Substitutions in a minibinder against a Thermoflavimicrobium SCP domain-containing protein

The target is an SCP domain-containing protein from Thermoflavimicrobium.

Target sequence: MPKKHDNKEPAAKPKVVKPPNSKHTPPSIKEFEQEVVKLVNIEREKHGLKPLQASSKLSEIARTKSVDMKENGYFSHQSPTYGSPFEMLKEFDVSYQTAGENIAAGQTTAKAVMDSWMNSDGHRKNILSPSYTHMGVGYTKGGAMGTYWTQIFVSY

Starting binder sequence: QSLLEKLSKFIRENGDPKSPFVKQVIEEIESMLKDDGNPGGFQFSANDPGLKAYSFAMKAIFKFSREELKKLVEELKKQ

Predicted complex (target, then binder):
Amino acid sequence: MPKKHDNKEPAAKPKVVKPPNSKHTPPSIKEFEQEVVKLVNIEREKHGLKPLQASSKLSEIARTKSVDMKENGYFSHQSPTYGSPFEMLKEFDVSYQTAGENIAAGQTTAKAVMDSWMNSDGHRKNILSPSYTHMGVGYTKGGAMGTYWTQIFVSY
Amino acid sequence: QSLLEKLSKFIRENGDPKSPFVKQVIEEIESMLKDDGNPGGFQFSANDPGLKAYSFAMKAIFKFSREELKKLVEELKKQ
Repeated sequence: MPKKHDNKEPAAKPKVVKPPNSKHTPPSIKEFEQEVVKLVNIEREKHGLKPLQASSKLSEIARTKSVDMKENGYFSHQSPTYGSPFEMLKEFDVSYQTAGENIAAGQTTAKAVMDSWMNSDGHRKNILSPSYTHMGVGYTKGGAMGTYWTQIFVSY
Repeated sequence: QSLLEKLSKFIRENGDPKSPFVKQVIEEIESMLKDDGNPGGFQFSANDPGLKAYSFAMKAIFKFSREELKKLVEELKKQ
């Protein structure tokens, strides 16, 4: 938080090579969320599944869940504010036939969280379900676990 | 004790064989018993009658000790 700006040196860096440790600003929240969507659809293609369409509304809900976990210090599908994933989708007026939720905490990159989810049978079942049509992803930094991630999947 | 017995009975009586909510409760509790546990993926259909039971059960177990959580899982796994 009290940090100097990174606008001090325009020279010395080859543009062809993107060093991951340059003093650029961290990726934005939406960049991490979009990267998870891309990685999900890469996994789905490997398994012969149609890609999921990104939904800005589902991403807003997923981000709300991640922020809720961070701000209220919990890590569970059950929210003290919004209830279960079912109650939360109802609260945000989402109509669906089937739905699912994955959560994660602590991973610092989209690849790390995707690897963790794909190595878990229950989480992978959501990612690779042929019934879903849309998804949203929410990411936030901070809190006791350092990061929080939420995926929401639905079939309309 | 009495809460554990009431909760176990409630979960069994509201478990629909076609609803995964009992399995979801077990996975949430097992995650709580691990130091770095992550609850499994949650899947549900609109109008699943077990979802309100799931929500009630999860609120109730928040006050359980580790020993009570272990006993509840054992009770729920009896079929």

All structures and binding effects here are computed predictions, not measurements.

Step 1 applies Phe42Tyr/Phe44Gln to the starting binder, the first template. On the binder's strand, Phe42 rests against target His77 and Pro85, and Phe44 against target Pro85, Phe86, Leu89, Tyr96 and Ala99. Introducing the pair is predicted to lower binding, so the template stays. Tyr42 adds contact with target Glu101, while Gln44 hydrogen-bonds to target Tyr96 and the Phe86 backbone but loses Pro85 and Leu89. Polar bonds may repay only part of the lost hydrophobic packing.

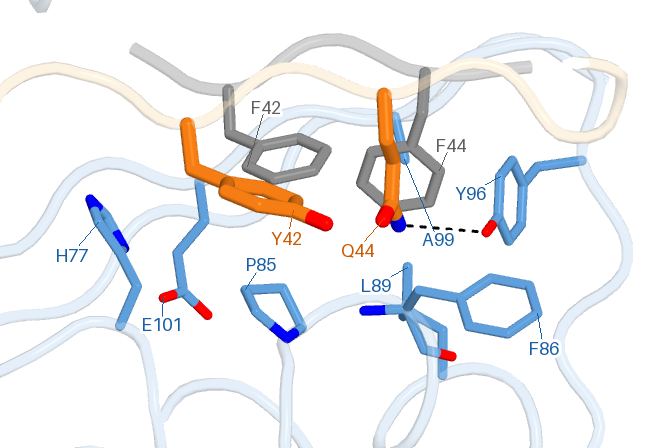
Phe42Tyr/Phe44Gln, with old side chains in gray, new ones in orange, and target residues including His77, Phe86 and Tyr96 in blue. Each close-up shows one of several predicted models, with close polar atoms joined by dashes; the discussion ignores those that don't recur across predictions.

Step 2 is Gly41Arg/Leu51Met. Binder loop residue Gly41 grazes the target around Glu101, Gly122 and His123, and Leu51, on the third helix, meets target Phe86. With these substitutions, the binder appears in the model to bind far less tightly. No reliable bound structure emerges. Arginine may be too bulky for the glycine's site, although the methionine could also contribute.

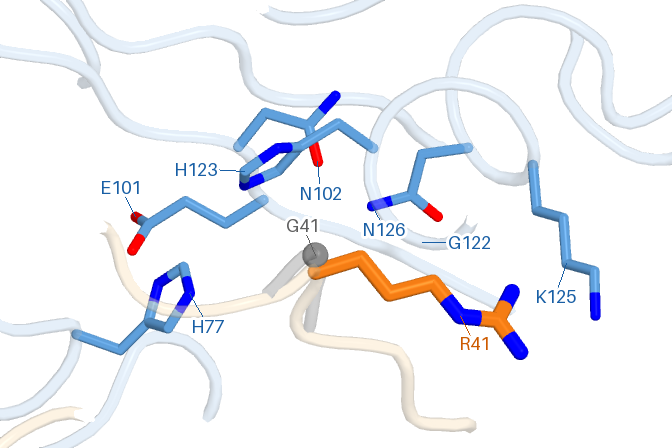
Gly41Arg among target His77, Glu101, Gly122, His123 and Asn126.

Step 3 is Gln43Lys/Phe44Lys. Binder Gln43 hydrogen-bonds to target Asn126 and the Gly122 backbone, while its neighbor Phe44 covers the hydrophobic patch around target Phe86. Judged against the template, the variant's predicted hold is far looser. Its placement is uncertain, but burying a lysine charge among nonpolar side chains would probably be costly, and lysine cannot accept hydrogen bonds as the glutamine amide can.

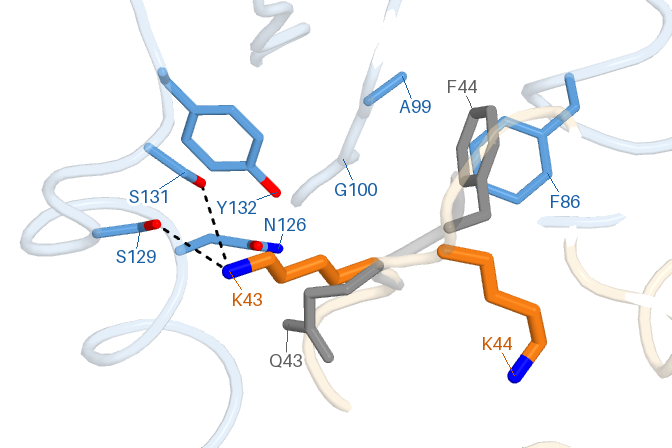
Gln43Lys/Phe44Lys with target Phe86, Ala99, Asn126 and Tyr132.

Step 4 is Glu28Thr/Gln43Glu. Glu28, on the binder's second helix, hydrogen-bonds to target Ser76 and leans on His77, and binder Gln43 engages target Gly122 and Asn126. Introducing both is expected to lower binding sharply. The complex cannot be modelled with confidence. Threonine may fall short of Ser76, and a charged glutamate cannot donate a hydrogen bond to a backbone carbonyl.

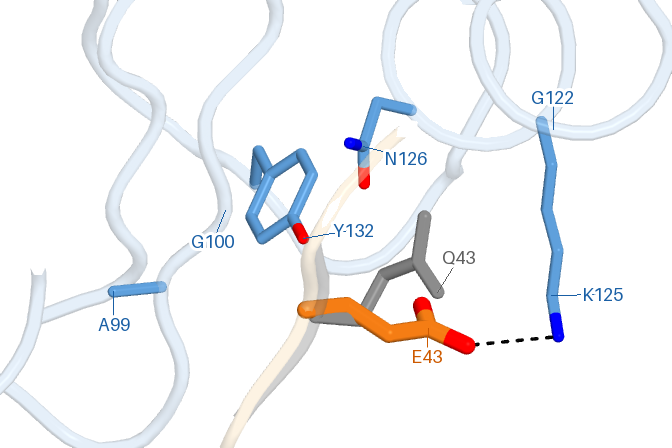
Gln43Glu beside target Gly122, Lys125 and Asn126.

Step 5 is Phe44Leu/Ala46Leu. Both binder residues touch target Tyr96, and their backbones pair with target Ala99 and Gln97, respectively. With the two leucines, the binder is predicted to bind much less tightly. No dependable pose is found. Hydrophobicity alone seems insufficient here: the patch may need a broad aromatic ring at 44, or a branched side chain at 46 may disturb the strand pairing.

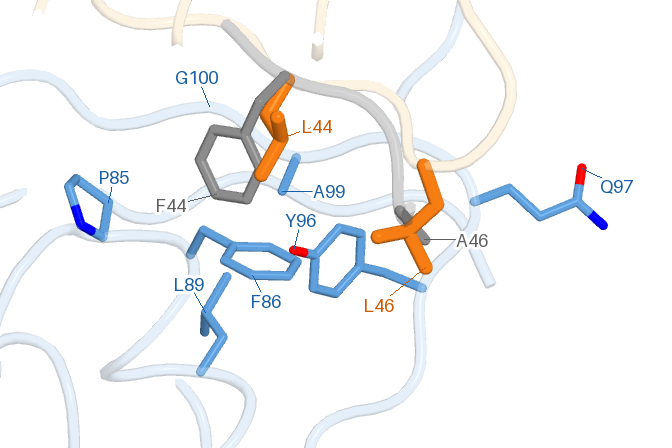
Phe44Leu/Ala46Leu with target Phe86, Leu89, Tyr96 and Gln97.

Step 6 is Gln43Ile/Ser55Leu. Binder Gln43 bonds to target Gly122 and Asn126, and Ser55, on the third helix, to target Ser84. Relative to the template, the computed hold is much looser. The new contacts cannot be read reliably. Both replacements lack side-chain hydrogen-bonding groups, which plausibly leaves polar target atoms without partners.

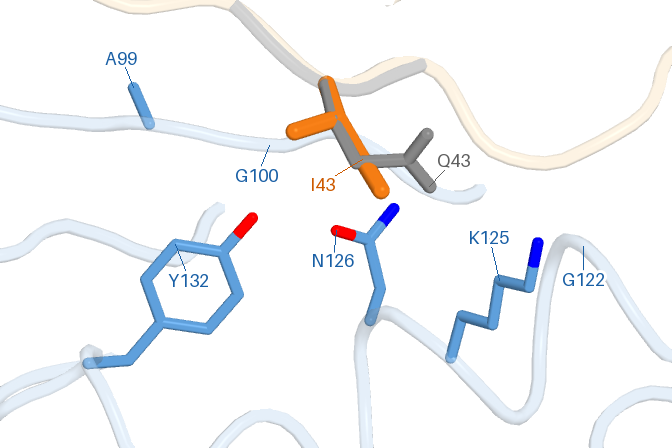
Gln43Ile near target Gly122, Asn126 and Tyr132.

Step 7 is Pro39Asp/Phe42Val. Binder loop residue Pro39 nestles against target Phe75, His77 and Ile103, and binder Phe42 against target His77 and Pro85. Introducing this pair is predicted to weaken binding greatly. The model settles on no clear arrangement. Aspartate likely suits the largely nonpolar site poorly, and valine may be too small to replace the ring.

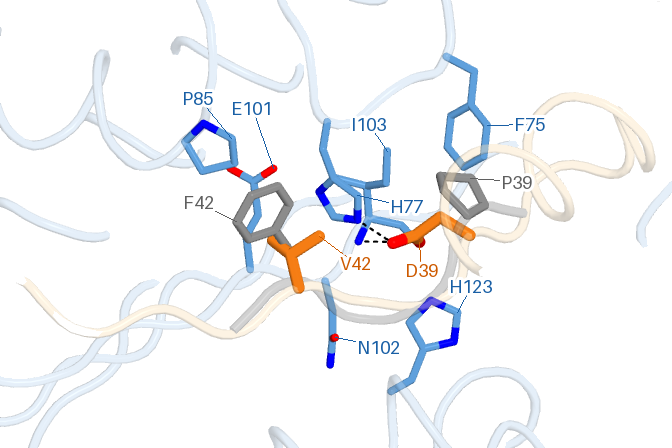
Pro39Asp/Phe42Val with target Phe75, His77, Pro85 and Ile103.

Step 8 is Gly41Ala/Ala46Lys. Binder Gly41 only skims the target, while Ala46 touches target Tyr96 and pairs with the Gln97 backbone. With these changes, the modelled binder appears to bind less tightly. Lys46 keeps the alanine's contacts. Ala41 now presses on target Gly122 and His123, and binder Gln43 loses its bond to Gly122, suggesting that even a methyl group crowds this spot.

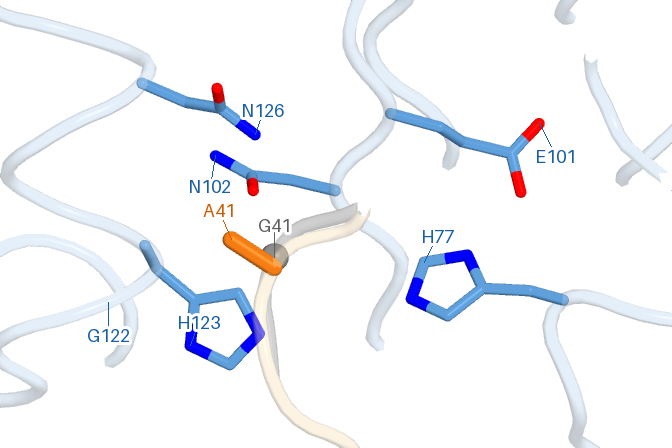
Gly41Ala beside target Asn102, Gly122 and His123.

Step 9 is Phe42Arg/Ser55Thr. Binder Phe42 lies against target His77 and Pro85, and binder Ser55 bonds to target Ser84. Compared with the template, the variant's predicted grip is far looser. There is no trustworthy structure to inspect. Threonine retains a hydroxyl, so the charge replacing the ring is the more obvious suspect, but the effects are not separated.

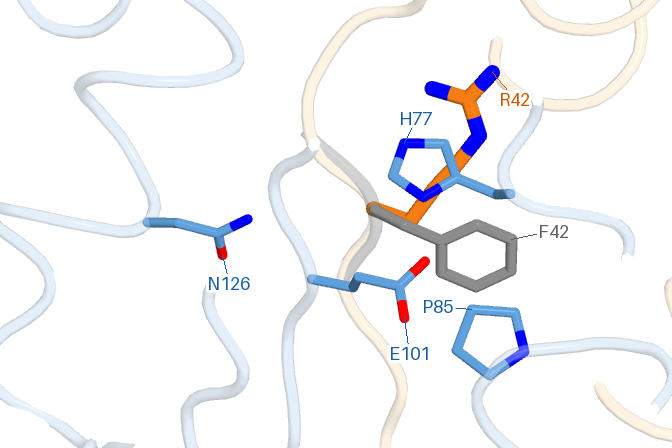
Phe42Arg with target His77, Pro85, Glu101 and Asn126.

Step 10 is Glu28Ser/Gln43His. Binder Glu28 reaches target Ser76 and His77, and binder Gln43 reaches target Gly122 and Asn126. Introducing the two is expected to lower binding. Ser28 makes no lasting contact, and His43 bonds instead to target Tyr132 and the Ala99 backbone. Binder Asn38 also loses its bond to the backbone of target Ile103. The histidine's new partners apparently do not offset these losses.

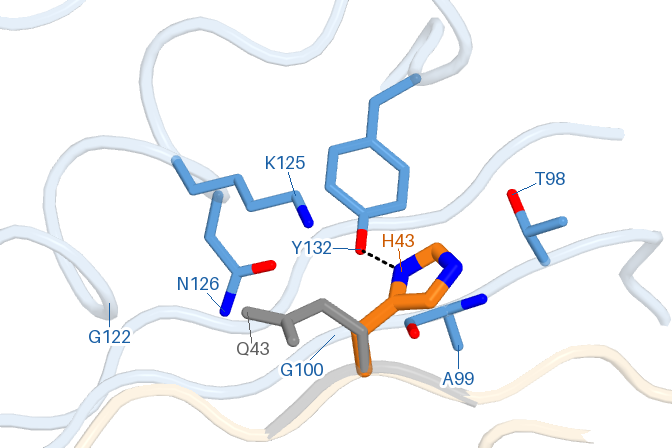
Gln43His among target Ala99, Gly122, Asn126 and Tyr132.

Step 11 is Pro39Ile/Leu51Arg. Binder Pro39 contacts target Phe75, His77 and Ile103, and binder Leu51 contacts target Phe86. With this pair, the binder is predicted to bind more tightly, and the variant becomes the template. Both new residues keep their predecessors' partners, and binder Phe21 and Tyr54 now also meet Phe86. Binder Asn38 loses its grip on target Phe75 and Ile103, and binder Ser55 its bond to target Ser84. Isoleucine may fill the nonpolar site better, while arginine can lie along an aromatic ring, but neither earns the credit alone.

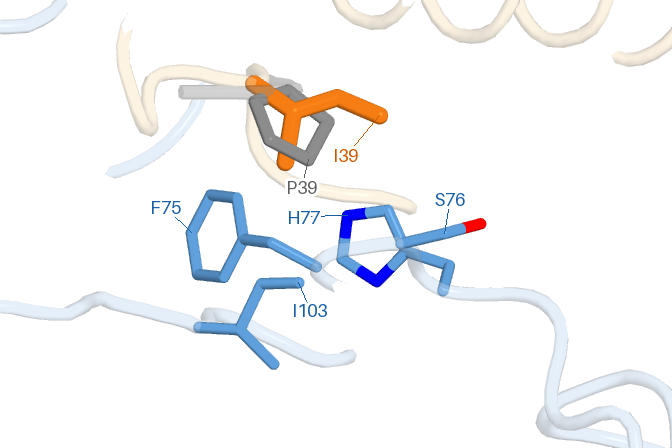
Pro39Ile with target Phe75, Ser76, His77 and Ile103.

Step 12 applies Asp35Ser/Phe44Ala to the new template. Binder loop residue Asp35 touches target Met1, and binder Phe44 spans the patch containing target Phe86, Leu89 and Tyr96. Judged against the template, the computed hold is far looser. No convincing complex results. Alanine probably leaves the patch unfilled, in keeping with the other variants that lack this ring.

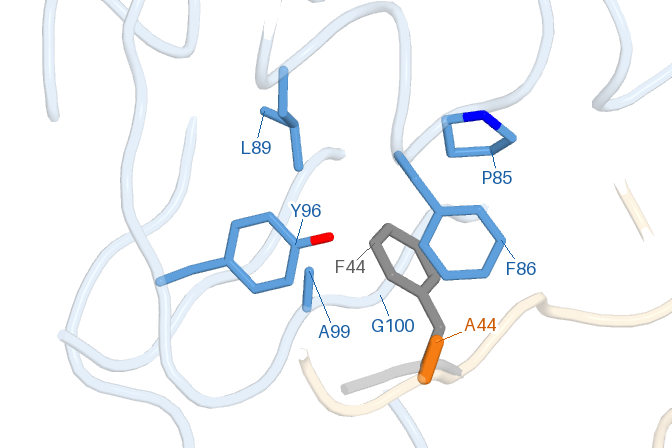
Phe44Ala with target Pro85, Phe86, Leu89 and Tyr96.

Step 13 is Ser45Lys/Ala46Lys. Binder Ser45 brushes target Tyr96, Gln97 and Thr98, and binder Ala46 sits on Tyr96 and pairs with Gln97. Introducing the lysines is predicted to reduce binding. Lys45 remains peripheral, while Lys46 keeps the backbone bond and adds packing against Gln97. These contacts do not explain the decline.

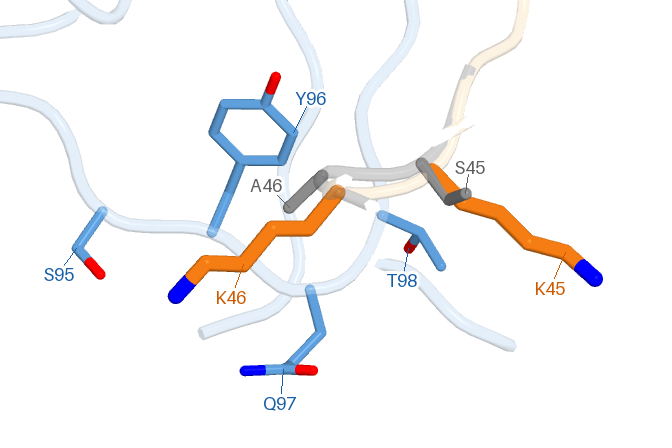
Ser45Lys/Ala46Lys beside target Ser95, Tyr96, Gln97 and Thr98.

Step 14 is Met32Tyr/Asp35Leu. Binder Met32, on the second helix, makes glancing contact with target Met1 and Pro2, and binder Asp35 rests on Met1. With both substituted, the binder appears in the model to bind far less tightly. Its position is unresolved. Such sparse original contacts hardly account for this, though a disturbance of the binder's own helix and loop is possible.

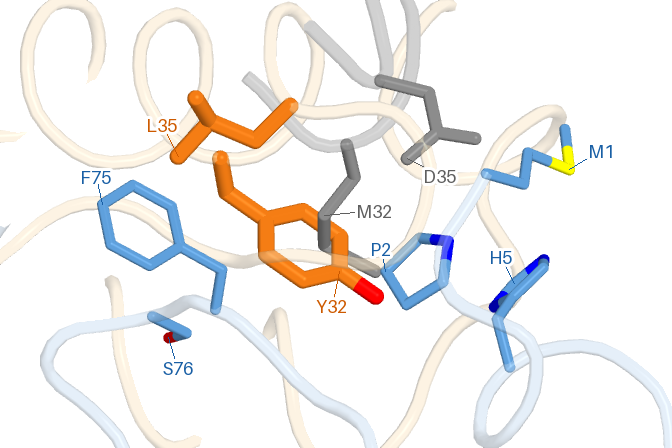
Met32Tyr/Asp35Leu laid onto the template's pose, with target Met1, Pro2, His5 and Phe75.

Step 15 is Phe42Tyr/Ser45Lys. Binder Phe42 meets target His77 and Pro85, while Ser45 lies loosely alongside target Tyr96 to Thr98. Against the template, the variant's predicted hold is much looser. No reliable pose accompanies it. Each substitution has also appeared in an earlier unfavorable pair, so the added hydroxyl, the added charge or both may be responsible.

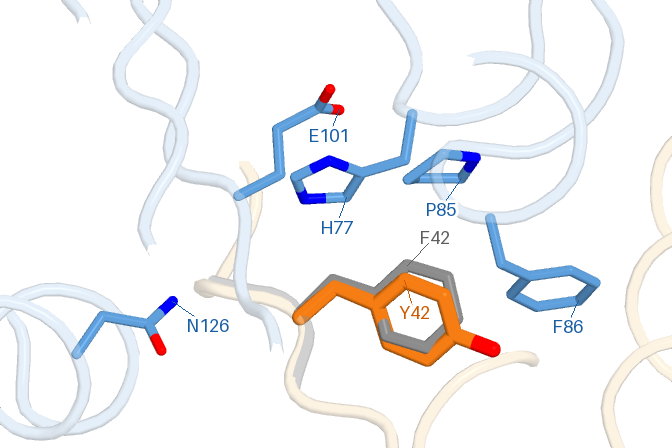
Phe42Tyr among target His77, Pro85, Phe86 and Glu101.

Step 16 is Glu28Lys/Asn38Ala. In this template, binder Glu28 hydrogen-bonds to target Ser76 and the His77 backbone, whereas Asn38 only grazes target Phe75 and His123. Introducing the pair is expected to cut binding steeply. The bound geometry is uncertain. Lysine reverses the charge and cannot accept the glutamate's hydrogen bonds, which is a likely contributor.

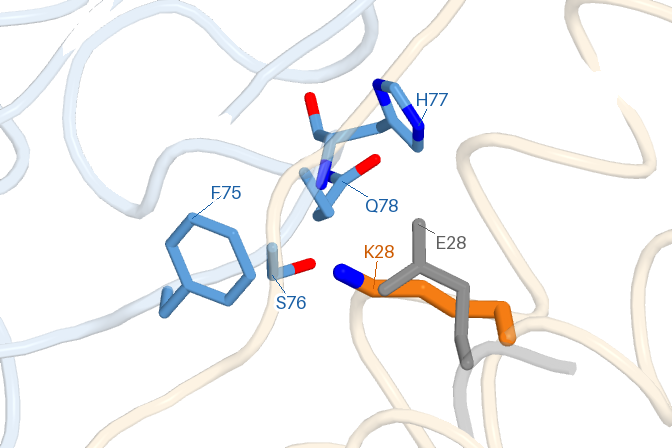
Glu28Lys laid onto the template's pose, with target Phe75, Ser76, His77 and Gln78.

Step 17 is Ile39Gln/Arg51Leu. Binder Ile39 sits against target Phe75, His77 and Ile103, and binder Arg51 against target Phe86. With these substitutions, the binder is predicted to bind far less tightly. Gln39 bonds to the Phe75 backbone and trades His77 for target Ser76. Leu51 still touches Phe86, but binder Phe21 and Tyr54 let go of it, and binder Ser55 switches from target Glu87 back to Ser84. This variant differs from the starting binder only at 39, so the size of the drop hints that a polar side chain is unwelcome there.

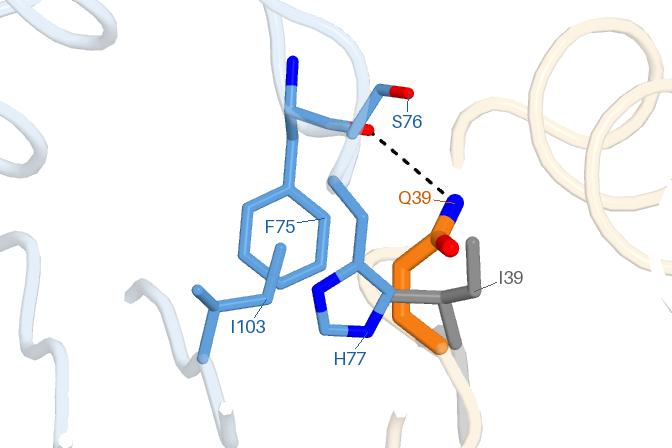
Ile39Gln with target Phe75, Ser76, His77 and Ile103.

Step 18 is Asn38Tyr/Phe62Met. Binder Asn38 lightly touches target Phe75 and His123, and Phe62, on the third helix, leans on target Gln78. Judged against the template, the variant's computed hold is firmer, and it becomes the template. Tyr38 hydrogen-bonds to target Ser120 and lies against His123, Met62 keeps the Gln78 contact, and binder Ala46 gains packing with target Gln97. Tyrosine's longer reach plausibly helps, although the flexible methionine may share the credit.

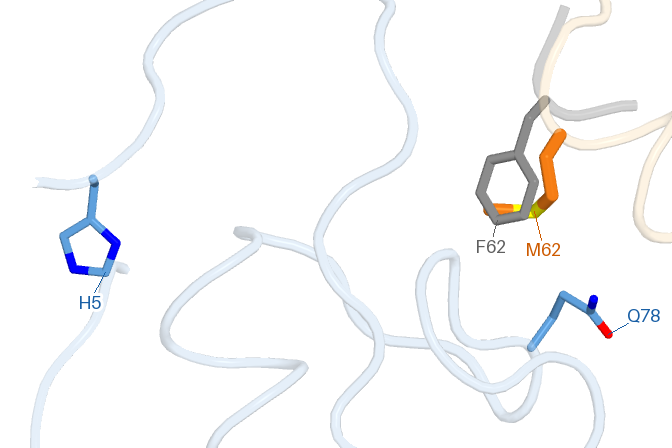
Phe62Met beside target His5 and Gln78.

Step 19 is Glu28Gly/Gly41Gln. Binder Glu28 bonds to target Ser76 and His77, and binder Gly41 passes close to target Gly122 and His123. Introducing both is predicted to lower binding greatly, and the template stays. The model gives no firm placement. Glycine at 28 removes the bonding side chain and may loosen the helix, while glutamine at 41 probably lacks room.

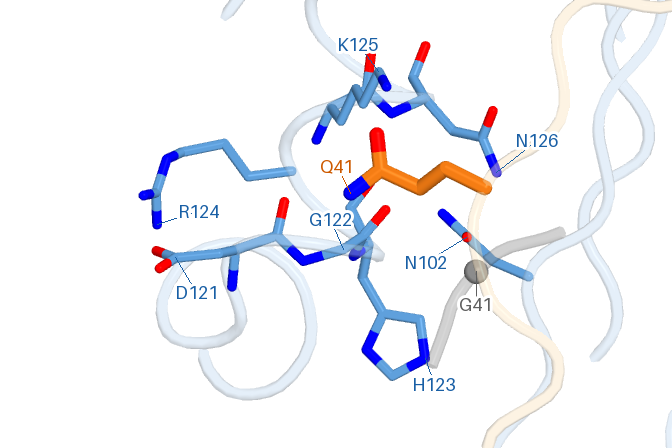
Gly41Gln laid onto the template's pose, with target Asn102, Gly122, His123 and Asn126.

The best design overall comes from step 18 and carries Asn38Tyr/Pro39Ile/Leu51Arg/Phe62Met. It is predicted to bind far better than the starting binder, and its interface is modelled with confidence.

Final binder sequence: QSLLEKLSKFIRENGDPKSPFVKQVIEEIESMLKDDGYIGGFQFSANDPGRKAYSFAMKAIMKFSREELKKLVEELKKQ

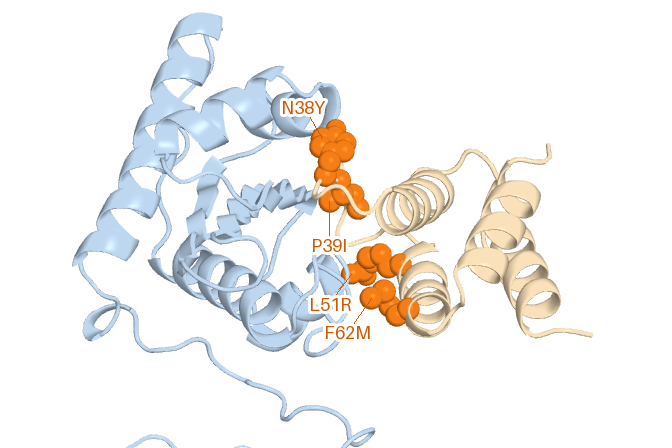
The whole final complex, with the target in pale blue, the binder in pale orange, and side chains that differ from the start as orange spheres.

The predictions favor a binder whose residues 42, 44 and 46 pair backbone to backbone with target Glu101, Ala99 and Gln97. Along that stretch they favor phenylalanine at 42 against target His77 and Pro85, glutamine at 43 bonding to target Gly122 and Asn126, phenylalanine at 44 in the patch around target Phe86, Leu89 and Tyr96, and small residues at 45 and 46. The preceding binder loop does best with tyrosine at 38 reaching target Ser120 and His123, a nonpolar isoleucine at 39 against target Phe75 and Ile103, and glycine at 41.

From the binder's helices, the favored design uses Glu28 to bond with target Ser76 and His77, gathers Phe21, Arg51 and Tyr54 around target Phe86, offers Ser55 to target Glu87, and sets Met58 and Met62 against target Gln78. The predictions disfavor polar residues at binder position 39, any side chain at 41, lysine at 45 or 46, and the replacements tried for Glu28, Asp35, Phe42, Gln43, Phe44 and Ser55. Because every step changes two residues, each single-position preference remains an inference.